Student: What surface does this nanobody cover on its target, C-factor from Pseudomonadota?

The target sequence: MIRNLFGAALAFATLAASSTASGLEAGKPTVLVTGASRGIGLEYVRQIAARGWNVIATARKPAEASELQQLARTHPGVVVEPLDVLDFAAIDALANRYRDQPIDILLLNAAVTPSYPSAFKPLAGVDFDIARQSLLVNAIGPLKMCQAFMGQVAASTKKQIVVLSSKGGSFAESPKMPMMYEYRGSKAALDMYMYTLAFETPKKGVTLVLLSPGQVNTVTDPKLRAIKRPGVIEAPESVTKMLGIIDSLTPADNGKFLSYEDRSEIPW

The starting nanobody: EVQLVESGGGQVETGGSLRLSCQASGSVFDLLNYAWFRQRPGKEREFVATILKEGDETTYGSSVKGRFTISRDNAKSTVYLQMNSLKPEDTAVYYCYAFTFEVGSWGQGTQVTVSS

In silico complex, binder last:
């Protein structure tokens, strides 16, 4: 009977459904974390996964993110995705793959940090390749992520965008020194983009905040990491405090720039 | 963490010289960058000079370049500011600042007064 070939189509649909069994769990909050392979991002994944929540954790090179991959193996709600925030087509493709997945918190953590020693030089020593890359990764990339994932955030229960910025992007709080052009410029641009986006988010029911995580020890070289520096804290402390702030957010917090330390507002 | 104690301030006549010292406590002196800032009467705290941990690279504010010299002595855990050709507008509280990136520690400051 020629019509018996249509039973194969039903079997294919069943197989496609079963291929998602190790992915995100229905009915759980879902958080997308950028820059999840190490440092603050990895600690976010660790603590959020410990809550039994879903995490879409992005890394530029997932195969090299061994600690992140181990978390994914032990927590079925943690899914690792390759992503470079400079690749706008890849951002759009990722958002399309998750078009039917609500994202309760879009947590934008991926960044490039100051490059020693060029970051400490005055105008004559500015590295304009680093300055260009810093603007693209730290400011434009997050804005593109917001554009691509706004629908999934607005469709969620929590409807939150959380953006990691820095006191270095604050005119009021940044040290008054003739240096760090690349980093400070990039974080100030991020601040202005998110300040501007915060005028659109209430209409969508979305709460957008910026957090300063403090100066977190993200050095990976064990010899350099062991060196204690003034004002530097460890990722577990920063992330624990930031998640406490995130848990306390209401729509009235939209557009605020908050310190991890005590939820105080950082002036622009 | 690191504690900074400035000394060497005082009163000096126009054209005179002073050397400020910043004694750092703690085991990490060699690993930090250092700066001098000053706060003139009624003004915000302003950058004076910085010295980096590697290469001993220095940068100066335009109003002090050629007159002031920052240096460090790792054996004594001390940063210096040699101030020459002093002017009345150099009157300020001078602060030592130890830092890695955006975050650092301030000293309590030392008063410099330059009389006409």
């Amino acid at each position: 009977m020629i019509r018996n070939l249509f039973g194969a189509a039903l079997a294919f649909a069943t197989l496609a459904a079963s291929s998602t069994a190790s992915g995100l769990e229905a009915g759980k909050p879902t958080v997308l974390v950028t820059g999840a392979s190490r440092g603050i991002g990895l600690e976010y994944v660790r603590q959020i996964a410990a809550r039994g929540w879903n995490v879409i954790a992005t890394a530029r090179k997932p195969a090299e993110a061994s600690e992140l991959q181990q978390l994914a193996r032990t927590h079925p709600g943690v899914v690792v995705e390759p992503l470079d925030v400079l690749d706008f087509a890849a951002i759009d493709a990722l958002a399309n793959r998750y078009r039917d997945q609500p994202i309760d918190i879009l947590l934008l953590n991926a960044a490039v940090t100051p490059s020693y020693p060029s970051a400490f030089k005055p105008l004559a020593g500015v590295d304009f390749d680093i300055a260009r890359q810093s603007l693209l990764v730290n400011a434009i990339g997050p804005l593109k992520m917001c554009q691509a994932f706004m629908g999934q955030v607005a469709a969620s229960t929590k409807k939150q965008i959380v953006v990691l910025s820095s006191k270095g992007g604050s005119f009021a709080e940044s040290p008054k020194m003739p240096m760090m052009y690349e980093y400070r410029g990039s974080k100030a641009a991020l601040d202005m983009y998110m300040y501007t986006l915060a005028f659109e988010t209430p209409k969508k029911g979305v709460t957008l905040v910026l957090l300063s995580p403090g100066q977190v020890n993200t050095v990976t070289d064990p010899k350099l990491r062991a060196i204690k520096r003034p004002g530097v804290i460890e990722a577990p402390e920063s992330v624990t405090k930031m998640l406490g702030i995130i848990d306390s957010l209401t729509p009235a917090d939209n557009g605020k720039f908050l310190s991890y330390e005590d939820r105080s507002e950082i002036p622009w | 963490e690191v504690q900074l104690v400035e000394s060497g301030g005082g009163q000096v006549e126009t054209g005179g010289s002073l050397r400020l010292s910043c004694q750092a406590s703690g085991s990490v002196f060699d690993l930090l960058n250092y700066a001098w800032f000053r706060q003139r009467p009624g003004k915000e705290r302003e950058f004076v000079a910085t010295i980096l941990k590697e290469g001993d690279e220095t940068t100066y504010g335009s109003s002090v370049k050629g007159r002031f010299t920052i240096s460090r002595d790792n054996a004594k855990s001390t940063v210096y500011l040699q101030m020459n050709s002093l002017k009345p507008e150099d009157t300020a509280v001078y602060y030592c600042y130890a830092f890695t990136f955006e975050v650092g520690s301030w000293g309590q400051g030392t008063q410099v007064t330059v009389s006409s």

Tutor: It covers mostly loops, including the target's Y116 and F120, a methionine-rich stretch from P175 to M180, Q215, and the run from I227 to V232. Numbering is sequential along each chain, not an antibody scheme. All structures and outcomes here are computed, with no experimental check.

Student: What does F99→N in the nanobody's CDR3 do?

Tutor: The variant is far less likely to bind, by the model. F99 rests against the target's F120, M177 and M179, and with asparagine no reliable pose emerges. A small amide probably cannot replace a ring among such greasy neighbours.

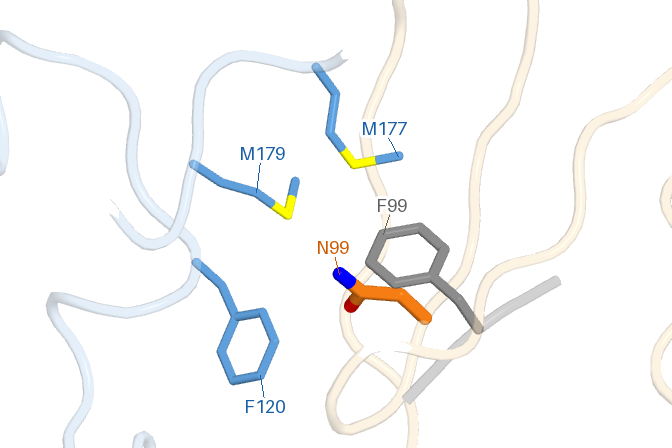
F99→N beside the target's F120, M177 and M179, with the old side chain gray, the new one orange and target residues blue. Each close-up shows one of several predicted models, with close polar atoms joined by dashes; the discussion ignores those that don't recur across predictions.

Student: And V103→L, also in CDR3?

Tutor: It is predicted to impair binding. V103 touches the target's Q215 and G231 and makes a backbone hydrogen bond to Q215. The leucine variant cannot be placed confidently, so the cause is unclear.

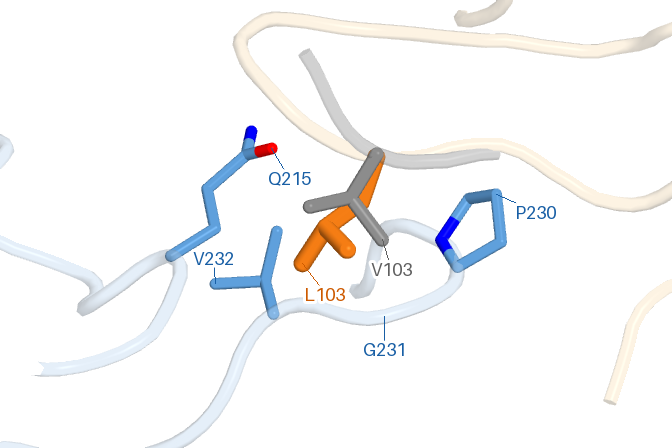
V103→L, overlaid on the parent's pose, with the target's Q215, P230, G231 and V232.

Student: What about E57→L in CDR2?

Tutor: The modelled interaction gets stronger, and this variant becomes the parent, the design that further substitutions build on. E57 forms a salt bridge with the target's K121, whereas leucine lies against that lysine. Exposed salt bridges often gain little over contact with water, which may apply here.

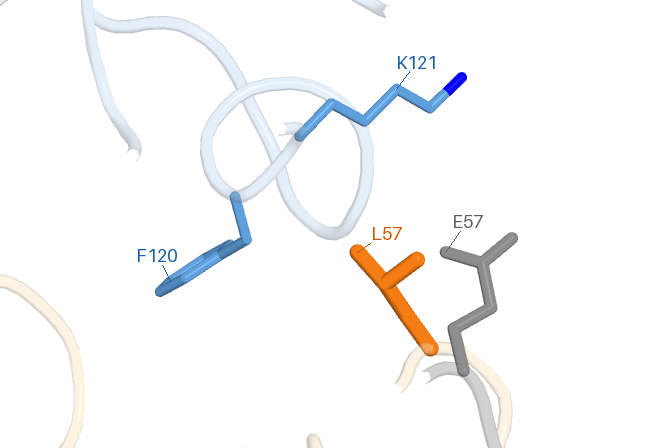
E57→L with the target's F120 and K121.

Student: How does V28→Q in CDR1 fare?

Tutor: It is predicted to bind much worse, with no dependable pose, so the parent stays. V28 only grazes the target's I227, K228 and P230, which hardly explains so large an effect.

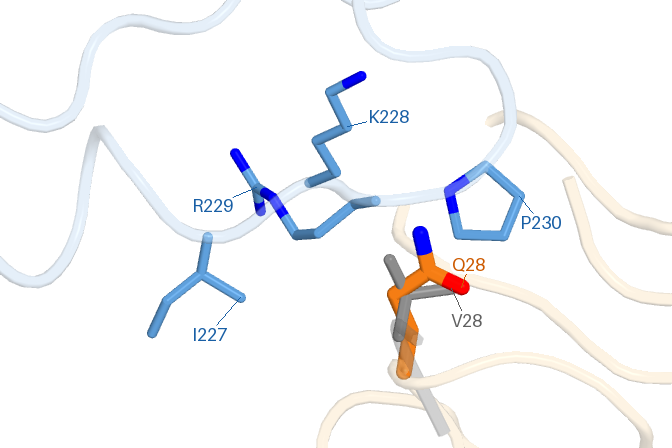
V28→Q near the target's I227, K228, R229 and P230.

Student: Suppose CDR2 takes L52→F?

Tutor: The modelled interaction gets far weaker. L52 nestles against the target's Y116 and F120, and the phenylalanine variant has no convincing placement. A rigid ring may be too bulky beside those two aromatics.

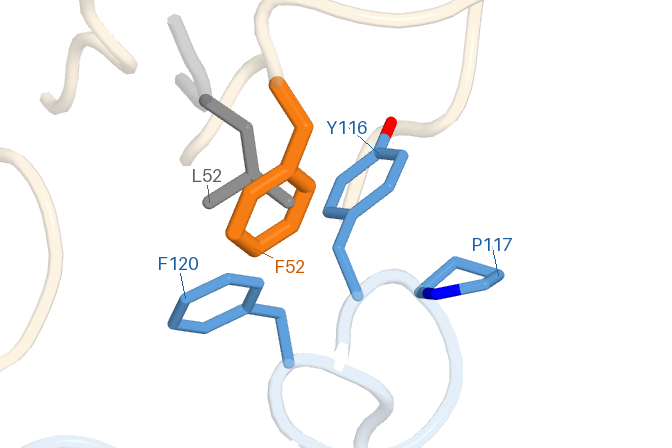
L52→F with the target's Y116, P117 and F120.

Student: And V28→N/L52→Y/E54→K together?

Tutor: That is predicted to impair binding severely. N28 meets the target's I227, and Y52 still contacts Y116 and F120, but K54 only brushes Y116, losing the backbone hydrogen bond E54 makes there. Another ring at 52 fits the suspicion about bulk, though no single substitution can be blamed.

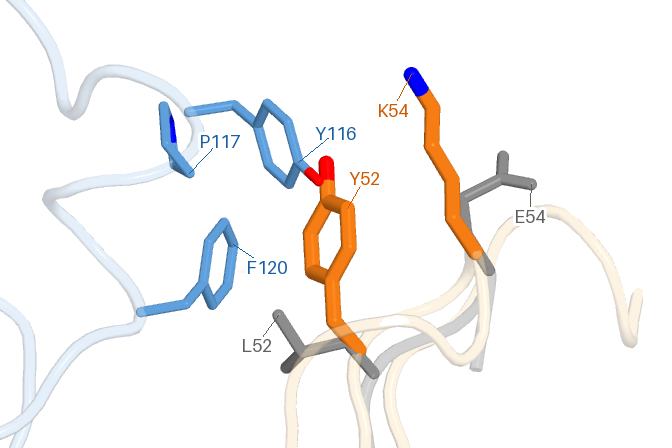
L52→Y/E54→K with the target's Y116, P117 and F120.

Student: What happens with V28→Q/T50→Y/V103→I?

Tutor: This variant is predicted to bind better and becomes the parent. In CDR2, T50 scarcely reaches the target's M179, while Y50 lies against M177, P178 and M179 and hydrogen-bonds to the backbones of F120 and P178. Q28 skims K228, and I103 keeps contact with G231. The nanobody's N33 and K53 gain hydrogen bonds to the target's Y116, though L57 loses its packing on K121. Tyrosine, offering both a ring and a hydroxyl, is a plausible contributor, but it is not tested alone. Notice that Q28, so costly by itself, is tolerated in this company.

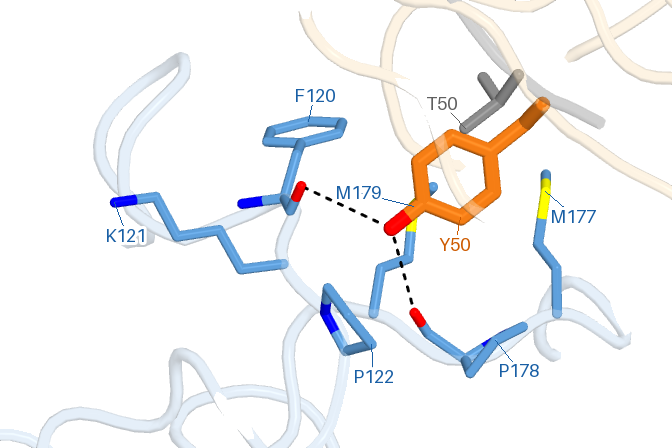
T50→Y with the target's F120, M177, P178 and M179.

Student: What does E102→L do in CDR3?

Tutor: It is predicted to improve binding and is carried forward. Glutamate hydrogen-bonds to the target's S166. Leucine gives that up and settles against G168, P175 and M180, keeping the backbone bond to Q215. This largely nonpolar spot probably suits a hydrocarbon better than a charge that must shed water.

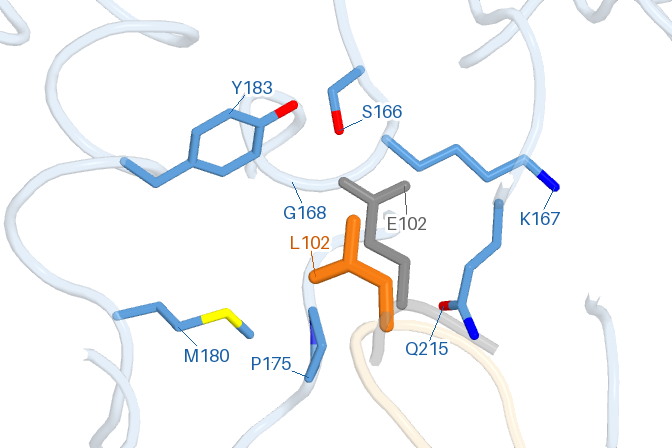
E102→L with the target's S166, G168, P175, M180 and Q215.

Student: And shortening a CDR2 side chain with E54→D?

Tutor: Predicted binding is about the same, so the parent keeps E54. Both acids touch and hydrogen-bond to the target's Y116. D54 adds a backbone bond and some packing appears elsewhere, but the nanobody's N33 loses its bond to Y116. The changes may offset each other.

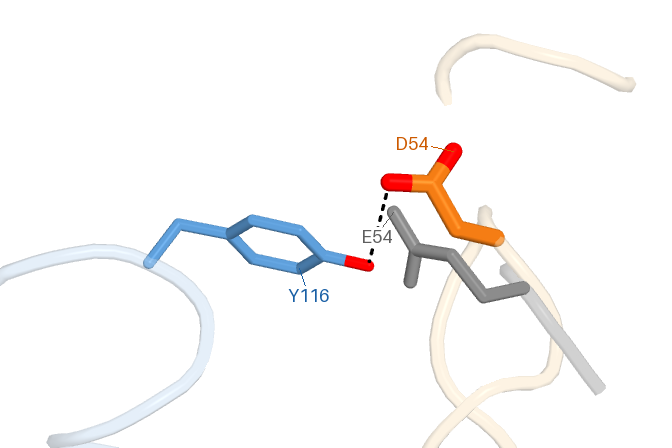
E54→D beside the target's Y116.

Student: How about F101→Q/I103→Q/S105→Y, all in CDR3?

Tutor: By the model, this variant is much less likely to bind, and its pose is unresolved. In the parent, F101 contacts the target's F120 and Q215, I103 contacts G231, and S105 is just within reach of P230. Replacing two hydrophobic side chains with amides could be the cost, but the tyrosine's share cannot be separated.

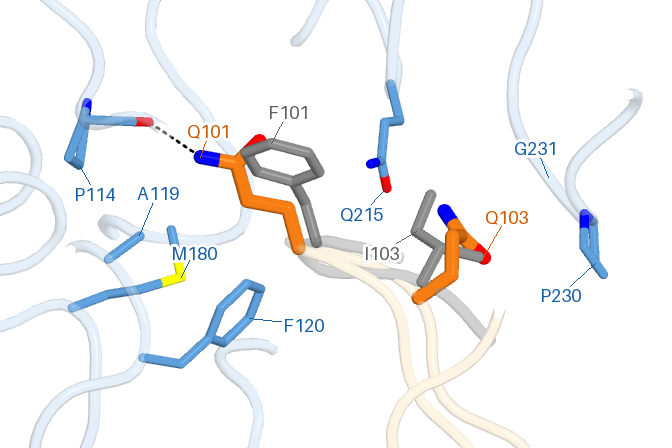
F101→Q/I103→Q with the target's F120, M180, Q215 and G231.

Student: What about I103→M alone?

Tutor: The modelled interaction is essentially unchanged, and I103 stays. Methionine loses the contact with the target's G231 but retains the backbone hydrogen bond to Q215. That bond may matter more than the side-chain contact, though leucine's earlier result, in a different parent, remains unexplained.

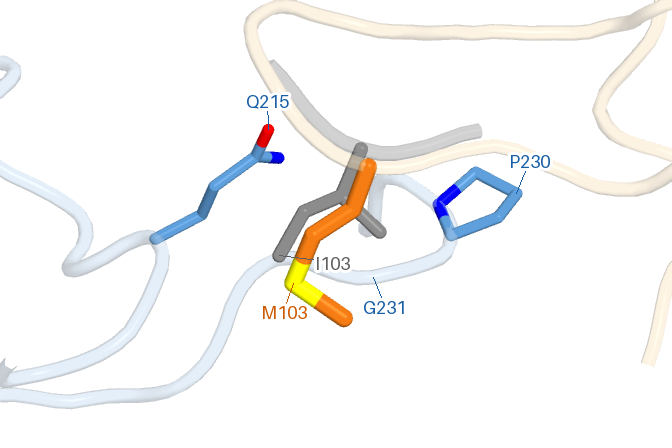
I103→M with the target's Q215, P230 and G231.

Student: And S105→E?

Tutor: It makes little difference to predicted binding and is not kept. Glutamate leans on the target's P230, which serine hardly reaches, and the nanobody's F101 gains a backbone bond to Q215. Extra contacts need not bring a net benefit.

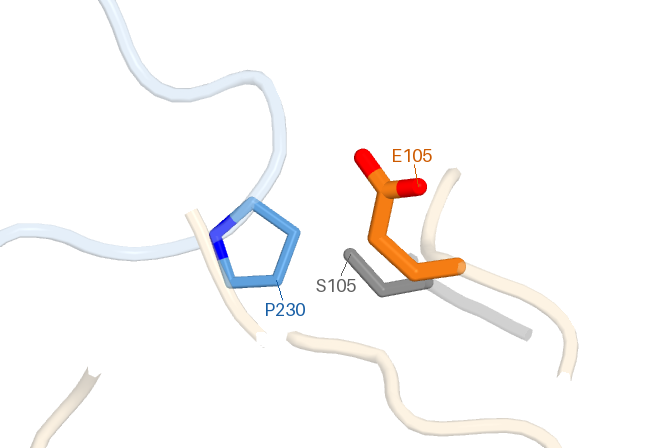
S105→E beside the target's P230.

Student: What comes of L57→E/L102→H/I103→V?

Tutor: The variant is predicted to bind worse, so the parent stands. Position 57 is at the fringe either way, near the target's P117. H102 keeps P175 but loses G168 and M180, V103 loses G231, and both lose their backbone bonds to Q215. A loosened CDR3 is a reasonable inference, although the return to E57 may also contribute.

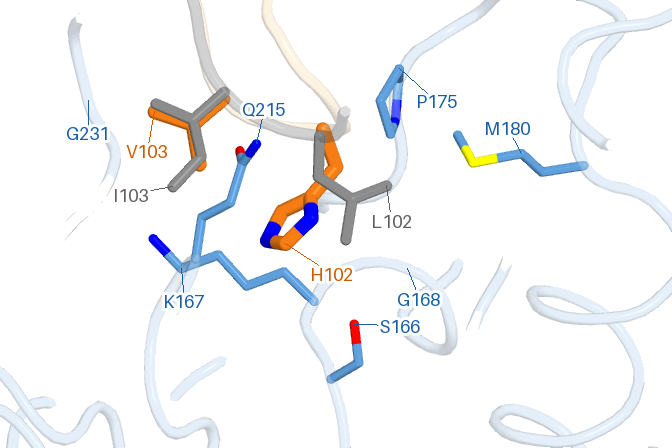
L102→H/I103→V with the target's G168, P175, M180, Q215 and G231.

Student: Does adding a hydroxyl with F101→Y matter?

Tutor: Predicted binding holds about level, and F101 remains. Tyrosine preserves the contacts with the target's F120 and Q215, adding P114 and a backbone bond to Q215. The shared ring seems to do the work.

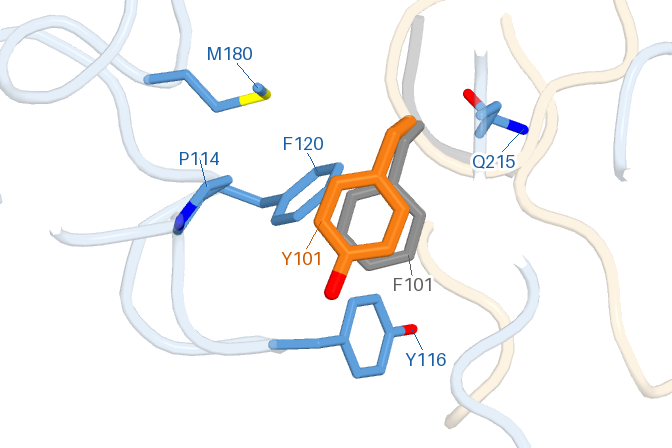
F101→Y with the target's P114, F120 and Q215.

Student: And reversing a CDR2 charge with K53→E?

Tutor: The modelled interaction strengthens, and the substitution is kept. Like lysine, glutamate lies against the target's Y116 and bonds to it through the backbone, but it also forms a salt bridge with R229. Placing an acid instead of a base near that arginine is the likely reason. The nanobody's T100 and F101 also gain hydrogen bonds to the target's P230 and Q215 respectively, while E54 lets go of Y116 and F99 of F120.

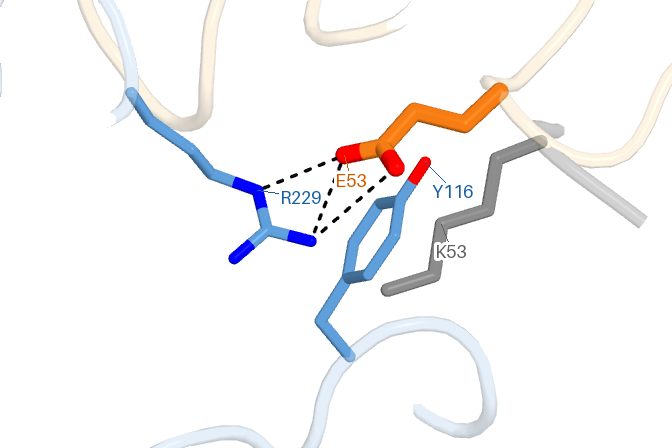
K53→E with the target's Y116 and R229.

Student: Which design comes out best overall?

Tutor: The one carrying V28→Q/T50→Y/K53→E/E57→L/E102→L/V103→I. It is predicted to bind far better than the starting nanobody, with a confidently modelled interface.

Its sequence: EVQLVESGGGQVETGGSLRLSCQASGSQFDLLNYAWFRQRPGKEREFVAYILEEGDLTTYGSSVKGRFTISRDNAKSTVYLQMNSLKPEDTAVYYCYAFTFLIGSWGQGTQVTVSS

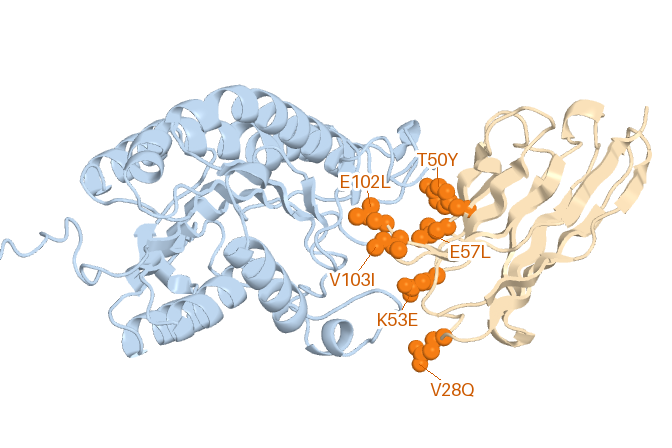
The whole final complex, with the target pale blue, the nanobody pale orange and the side chains that differ from the start as orange spheres.

Student: So what does this target want from a binder?

Tutor: The predictions favor hydrophobic cover for its methionine-rich loop. The nanobody's F37, F47, Y97 and F99 gather around the target's M177, as does Y50, whose benefit is seen only in combination. Leucine suits binder position 102, against the target's G168, P175 and M180. Position 101 takes phenylalanine or tyrosine against the target's F120, and 52 does best with leucine beside Y116 and F120.

They also favor a few well-placed polar contacts: an acid at binder position 53 facing the target's R229, and backbone hydrogen bonds from 101 to 103 to the target's Q215. Isoleucine or methionine serves at 103, leucine is preferred to glutamate at 57, and there is some latitude at 54 and 105.

The predictions argue against a small polar residue at 99, rings at 52 and a return to charge at 102. Leucine at 103 and glutamine at 28 call for caution, since each is predicted to weaken binding when introduced alone.